# Fitting a nanobody around a methyltransferase tryptophan

Let's begin with a tryptophan. It sat on a helix of our target, a SAM-dependent methyltransferase from Alphaproteobacteria, with charged loops nearby, and the starting nanobody gathered framework and CDR side chains around its ring.

The target sequence: MKSWMKTNDVLLDQYYTRQHVAQNLYGVFQKFRNPGRYQLVEPSAGTGSFFRLMPQGSLAFDVDPKYPGIRTADFLSVEIRSEREVAVVGNPPFGRNASMAVRFFNHAAWQASVIALILPRTFRKASIENRLDRNFHLIHEETVQRDAFLFRSKQYDVPAVFQIWERRDDLRELRHVAIHHPDFSWTTADRADFGIQRVGARAGRVHRDFTRSPSSHYFIRGNVESIMKRLNFTKVVHNVAGNPSLSKSEIVSLYRQLTGR

The starting nanobody: ELQLVESGGGLVQAGGSLTVSCAASGFTFSNDRVGWSRQAPGKERELVAYIATDGSTYYEDTVKGRFTISRDNAKNTLYLQMNSLKPEDTAMYYCARISFRNGPRWYWGQGTQVTVSG

Predicted structure:
């Protein structure tokens, strides 16, 4: 059993793509790339939702296949041999903090020229994009509909995007992930002017309770408390599969957006 | 003719370190994707690490933090520095190059054996 099959991350990634969703997204892929010009590969095919839409001669891999013609294998160990360029199309396991999705992406990037995957919504974040092969450039992204997935035959809402990436010779610029700002500093409770809750249903709440744990609260020094109270965290705290949470870079970004500094 | 020749394998104790190298002739590394794969007895070959054309490095999770891939373009040589070795790292290590003109074309060396005891 491959190590990714035995963790809580694997359990979270047992969602299967509903067939009508796969058909719609495959149609989107076709607007950008002609399937007949590629060796198509579905990397963790499960029920083969994309594979069954692909031309004859396409490949599909899964450690526990649920559809005829899918080869039993771990895609992370697969080397594609073809006279055509490779396009990887599918719905890989996501993993904790998108860890498996990044692994599948970069293994595809090692050998493919086109990657079209259903991925965690966190793939919009700079911290994730900076971990992806820089020869790959995003050419299309859309939100995957809320009813797209089945878990144990029941519909399940998983926050996801469909992204199409292409390999180029030039490198994608790394996105800057700023955690510092001249107007304030991160500090300890005994040196802070105020705190902000990092984790939980009240993530983003500004307060002056300096008895709170630094594991669940940030403590800030700077004359910015009134500004921090005005930040709208609702768009960022729910972009994770779990308890709402905030990163330092999200706070800095929202602060810069509000103040123009 | 393209050639990849690995060297530097051997026997090492668990927790130890070893560097394997791969000398290339017939092409330069500077514009190709190059990497290391390994094959343990009775297992399929698996990717260990690779370098993209920009010098960015990518690692499989089981080796991340322990292994370092690098290349020396002047010597046309690829390296894999392996630290904190475990018995599970025992394998034949292969240098690999992939070219994308007219589909993926794989080039492999003969391999160098790394054996981790204890």

Every structure and binding effect here was predicted, and none was measured. We'll compare each candidate with the parent sequence, meaning the best design up to that point. Mutations were always in the binder.

## 1. Phe100→Thr

Phe100, in CDR3, rested against target Gln111 and Arg167. With threonine there, predicted binding deteriorated versus the parent sequence. Threonine kept both neighbours and hydrogen-bonded to Arg167, while binder Arg101 gained a salt bridge to target Asp169. Apparently these polar additions could not replace a broad aromatic surface.

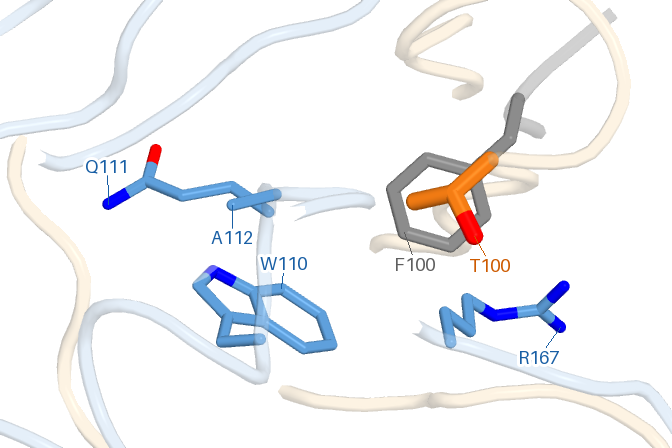
Phe100→Thr, with the old side chain gray, the new one orange, and target Trp110, Gln111, Ala112 and Arg167 blue. Here and below, any dashes link polar atoms that lie close in one sampled model; the text follows the consensus of the predictions, so the two can differ.

## 2. Ala52→Tyr

Ala52, in CDR2, only grazed target Asp133 and Asn135. For the tyrosine candidate, modelled association was strongly disfavored relative to the parent sequence. No reliable arrangement of the complex emerged, perhaps because the ring had no room beside that loop.

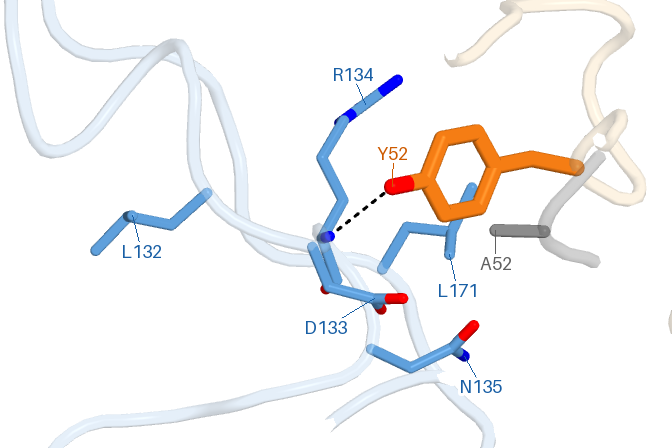
Ala52→Tyr beside target Asp133, Arg134, Asn135 and Leu171.

## 3. Asp54→Trp

Further along CDR2, Asp54 lay against target Leu171. With tryptophan in place, the prediction was for poorer binding. The ring additionally reached target Asp133 and Arg134, but binder Tyr50 lost its hydrogen bond to Asp133, and binder Glu60 its salt bridge to target Arg103. Those losses may have outweighed the gains, which included new framework contacts.

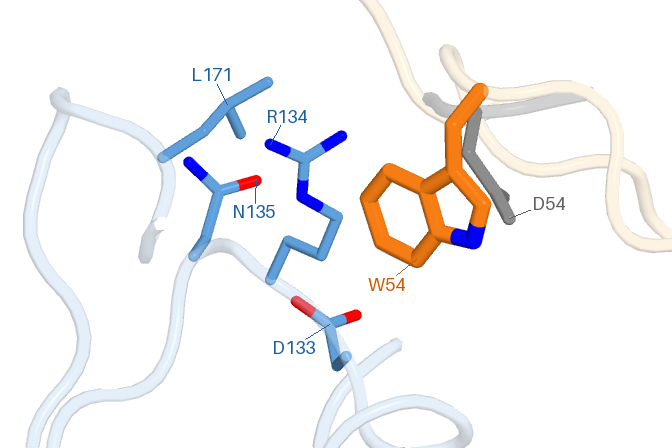
Asp54→Trp near target Asp133, Arg134 and Leu171, with the old binder overlaid on the new pose.

## 4. Ala52→His

Here histidine replaced the alanine that brushed target Asp133 and Asn135. Judged against the parent sequence, its computed hold was far looser. As with tyrosine, the binder could not be placed with confidence, suggesting a space too tight for rings.

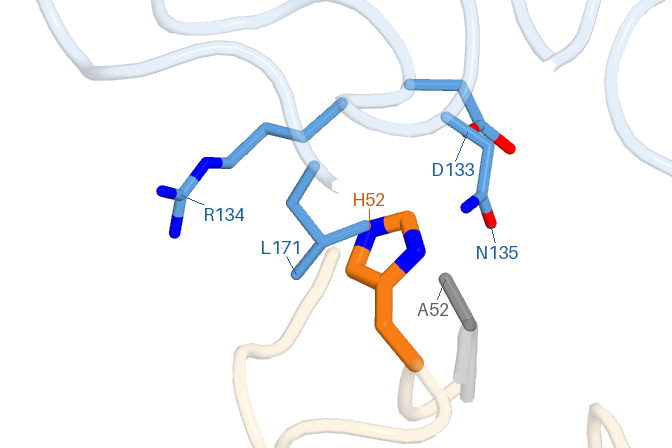
Ala52→His beside target Asp133, Arg134, Asn135 and Leu171.

## 5. Tyr58→Ser

Tyr58, in CDR2, touched target Asn106, Leu132 and Asp133 and hydrogen-bonded to the backbone from Leu132 to Arg134. Serine against the parent sequence was roughly a tie in predicted binding, so tyrosine stayed. Serine made no lasting contact, but binder Ser37 and Leu47 gained hydrogen bonds to target Glu79 and Ser77, respectively, which may have compensated.

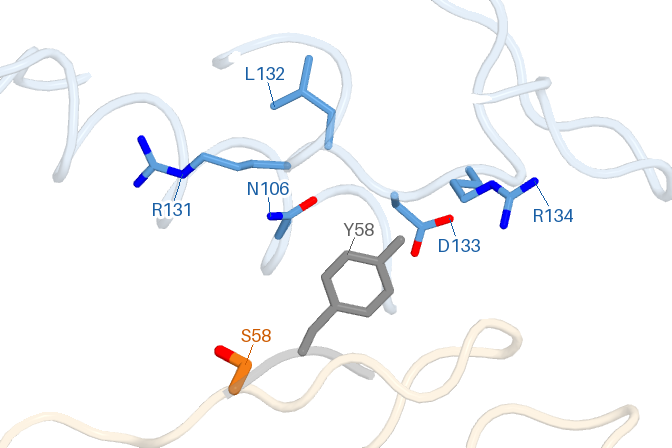
Tyr58→Ser with target Asn106, Leu132, Asp133 and Arg134.

## 6. Trp106→Ile

Trp106, in CDR3, nestled among target Glu79, Arg81, Trp110 and Gln111 and hydrogen-bonded to the Ile80 backbone. With isoleucine, modelled binding declined versus the parent sequence. The resulting geometry was uncertain, but isoleucine lacked both the indole's flat face and its hydrogen-bond donor, and either could have mattered.

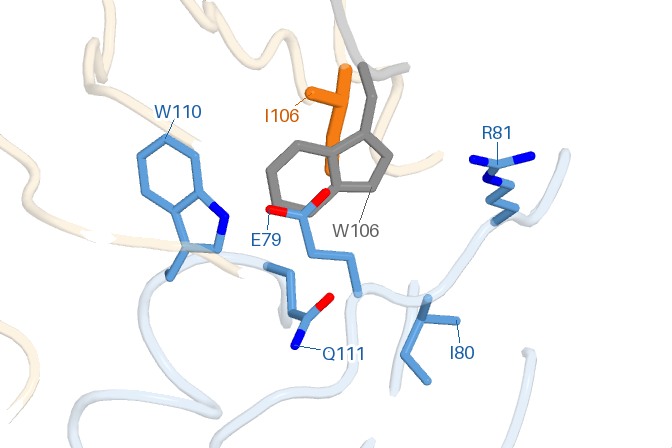
Trp106→Ile among target Glu79, Ile80, Arg81, Trp110 and Gln111.

## 7. Tyr50→Lys

Tyr50, in CDR2, leaned on target Trp110 and hydrogen-bonded to Asp133 and the Asn106 backbone. For the lysine candidate, predicted association was on par with the parent sequence, which was retained. Lysine still lay along Trp110 and found a hydrogen bond to target His107. A long chain with a polar tip seemed able to do a similar job.

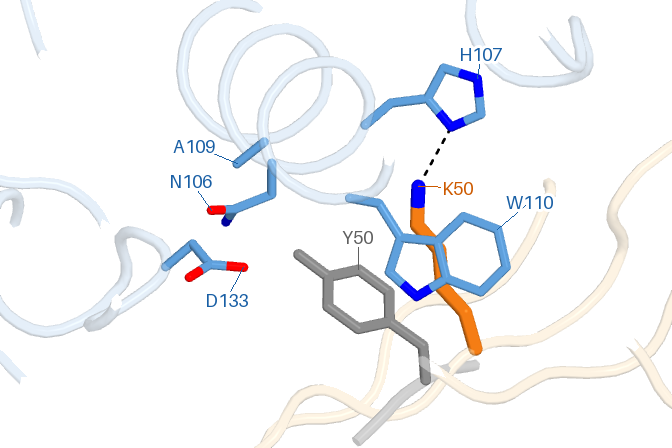
Tyr50→Lys with target Asn106, His107, Trp110 and Asp133.

## 8. Ala52→Thr

Now threonine took alanine's place at the edge of target Asp133 and Asn135. With this mutation, the nanobody was expected to bind better, and it became the parent sequence. Contact with both residues remained light, although binder Arg33 no longer sat close to the like-charged target Arg167. Threonine may have filled a small gap, but the contacts offered little explanation.

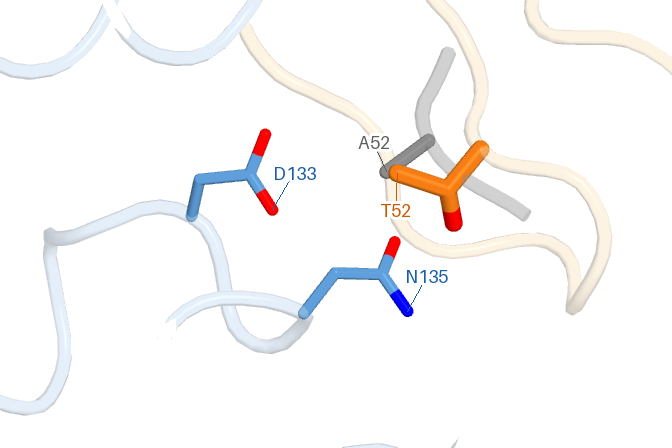
Ala52→Thr beside target Asp133 and Asn135.

## 9. Trp106→Arg

In the new parent sequence, Trp106 met target Glu79, Trp110, Gln111 and the Ile80 backbone. Judged against it, the arginine candidate's predicted hold was looser. Arginine kept only the packing against Glu79, and binder Trp108 lost touch with that glutamate. In this setting, a positive charge seemed a poor exchange for the ring.

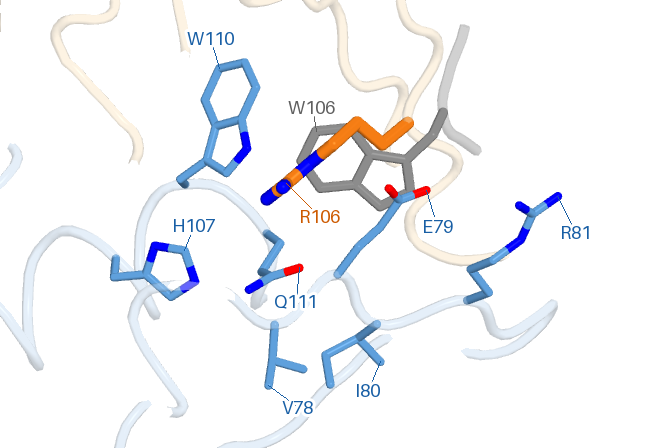
Trp106→Arg among target Glu79, Ile80, Trp110 and Gln111.

## 10. Pro104→Glu

Pro104, in CDR3, sat against target Ser82 and Val86. Between glutamate and the parent sequence, the computed binding advantage went to the parent by a wide margin. There was no trustworthy structure to inspect. Removing proline may have loosened the loop, and nearby target Glu85 may have repelled the new charge.

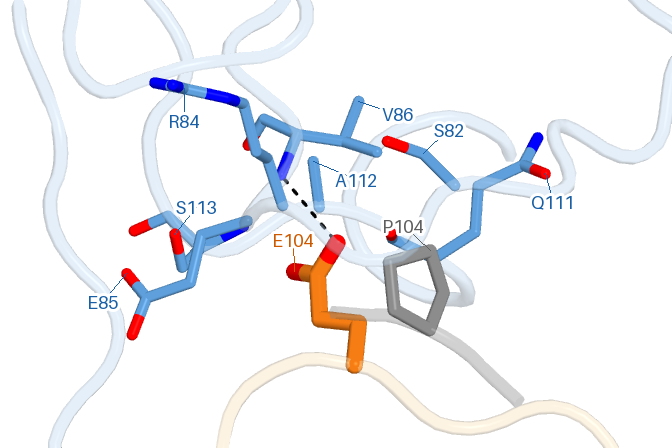
Pro104→Glu near target Ser82, Arg84, Glu85 and Val86.

## 11. Thr52→Ser

Thr52 lightly touched target Asp133 and Asn135, and serine removed just its methyl group. Predicted binding fell below that of the parent sequence. Serine grazed only Asn135. Taken with alanine, tyrosine and histidine, this suggested a narrow size preference that a small branched side chain met best.

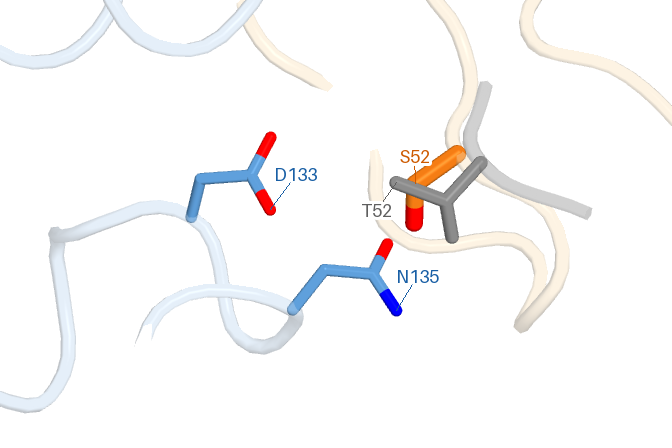
Thr52→Ser beside target Asp133 and Asn135.

## 12. Phe100→Asn

Asparagine next replaced the phenylalanine lying on target Gln111 and Arg167. For this candidate, modelled association was disfavored relative to the parent sequence. Asparagine left Gln111 and scarcely reached Arg167. Like threonine, it was probably too small and polar to cover this patch as the ring had.

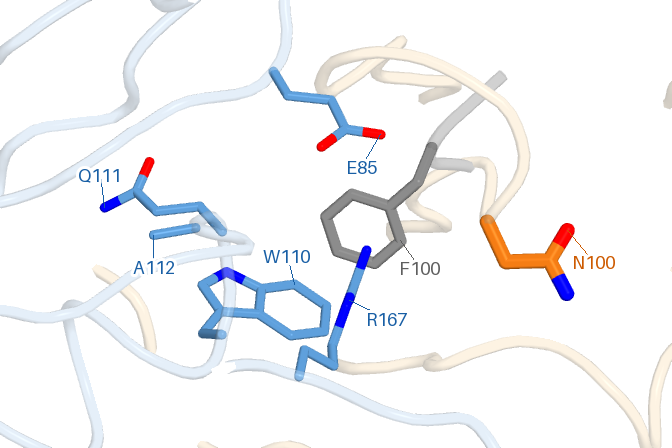
Phe100→Asn with target Gln111, Ala112 and Arg167.

## 13. Arg33→His

Arg33, in CDR1, lay against target Trp110, formed a salt bridge with Asp133 and hydrogen-bonded to Asn135. With histidine in place, the nanobody was expected to bind far worse. Its placement was unresolved, but a shorter, mostly neutral side chain would plausibly struggle to serve those partners together.

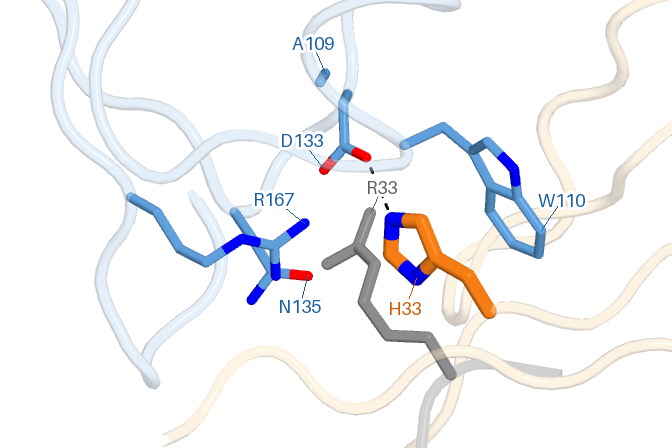
Arg33→His with target Trp110, Asp133, Asn135 and Arg167.

## 14. Gly35→Phe, Tyr58→Asn and Trp106→Ser

Gly35, in CDR1, skimmed target Trp110. Binder Tyr58 engaged the target loop from Leu132 to Arg134, and binder Trp106 met target Glu79, Ile80, Trp110 and Gln111. With all three mutated, the computed hold was looser than the parent sequence's.

The binder shifted, and its Phe35 reached target Glu79 and Trp110. Its Asn58 only brushed target His107, however, and its Ser106 found no steady partner. The added ring may not have repaid the lost ones, though no mutation could be singled out.

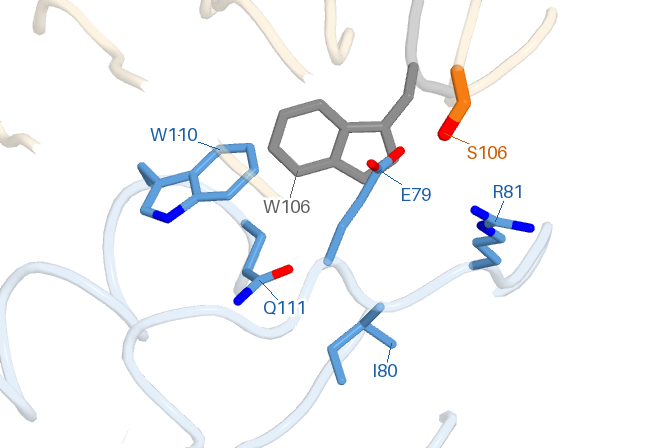
Trp106→Ser among target Glu79, Ile80, Arg81, Trp110 and Gln111.

## 15. Val34→Leu, Ser56→Val and Trp106→Arg

Val34, in CDR1, grazed target Trp110, and Ser56, in CDR2, grazed target Arg134 and Leu171. Binder Trp106 still met target Glu79, Ile80, Trp110 and Gln111. Against the parent sequence, the predicted binding advantage went to the candidate, and all three mutations were carried forward.

Leu34 and Val56 remained marginal contacts, while Arg106 hydrogen-bonded to the backbone of target Ser82 and Gln111. Binder Ala96 also settled against target Trp110. Remember that Trp106→Arg alone had fared worse. One or both companions may have helped arginine sit differently, although their own contacts did not show how.

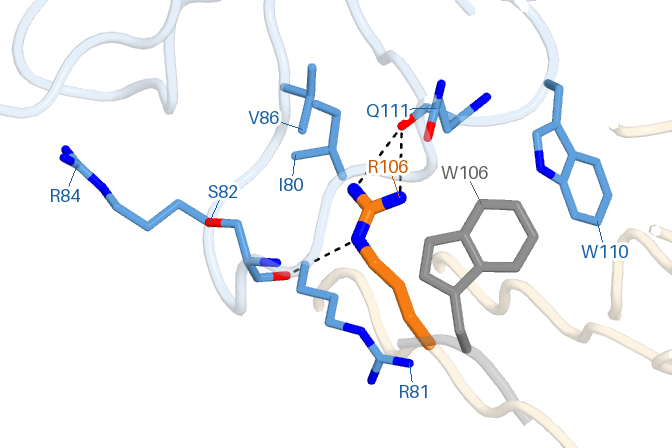
Trp106→Arg with target Ile80, Ser82, Arg84, Trp110 and Gln111.

## 16. Gly103→Tyr

Gly103, in CDR3, had no consistent contact with the target. With tyrosine, predicted binding improved over the parent sequence, and the mutation was kept. Both Tyr103 and binder Arg105 now rested on target Glu83, while binder Pro104 left target Arg84 and Glu85. The ring probably extended the interface to a surface glycine could not reach.

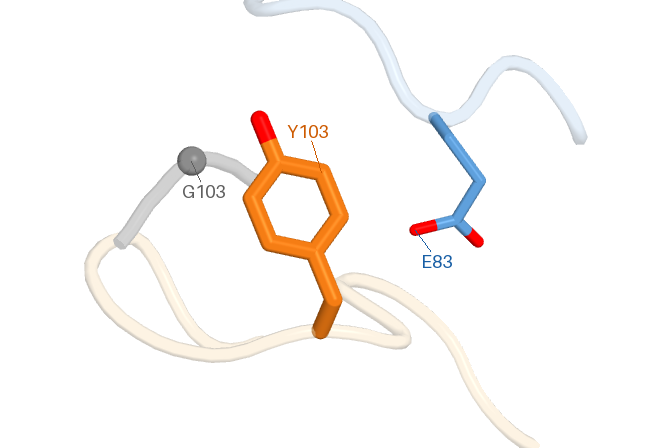
Gly103→Tyr beside target Glu83, with the old binder overlaid on the new pose.

## 17. Arg106→Lys

By now Arg106 hydrogen-bonded to the backbone of target Ser82, Arg84 and Gln111. For the lysine candidate, modelled association was heavily disfavored relative to the parent sequence, and no dependable pose appeared. Since the charge was preserved, the likely loss was arginine's flat guanidinium group, with its ability to bridge several carbonyls.

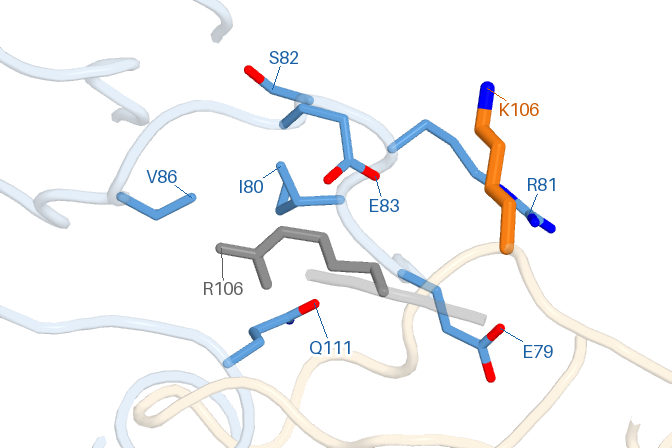
Arg106→Lys near target Ser82, Glu83 and Gln111, with the candidate overlaid on the earlier design's pose.

## What this target wanted

The best design was candidate 16: ELQLVESGGGLVQAGGSLTVSCAASGFTFSNDRLGWSRQAPGKERELVAYITTDGVTYYEDTVKGRFTISRDNAKNTLYLQMNSLKPEDTAMYYCARISFRNYPRRYWGQGTQVTVSG

It carried Val34→Leu, Ala52→Thr, Ser56→Val, Gly103→Tyr and Trp106→Arg. Its interface was confidently modelled, and its predicted binding was far better than the starting nanobody's.

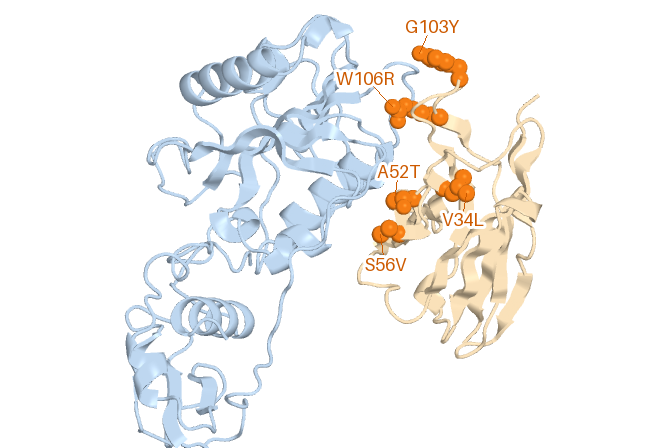
The whole final complex, with the target pale blue, the binder pale orange and the side chains that differ from the start as orange spheres.

So what should you take away? The predictions favored surrounding target Trp110, here with binder Arg33, Leu47, Tyr50, Ala96 and Ile98. Arginine at 33 also paired with target Asp133, while position 50 accepted lysine and position 58 tolerated serine. In the framework, Arg45 and Glu60 made salt bridges to target Glu79 and Arg103, though neither was tested by mutation.

In CDR2, the predictions favored a small branched threonine at 52. In CDR3, they favored phenylalanine at 100, tyrosine at 103 against target Glu83, and proline at 104. Position 106 did best with a large, flat group that hydrogen-bonded to the target backbone: tryptophan originally, or arginine when accompanied by Leu34 and Val56.

They argued against rings at 52, tryptophan at 54, histidine at 33, small polar residues at 100, glutamate at 104, and isoleucine or lysine at 106.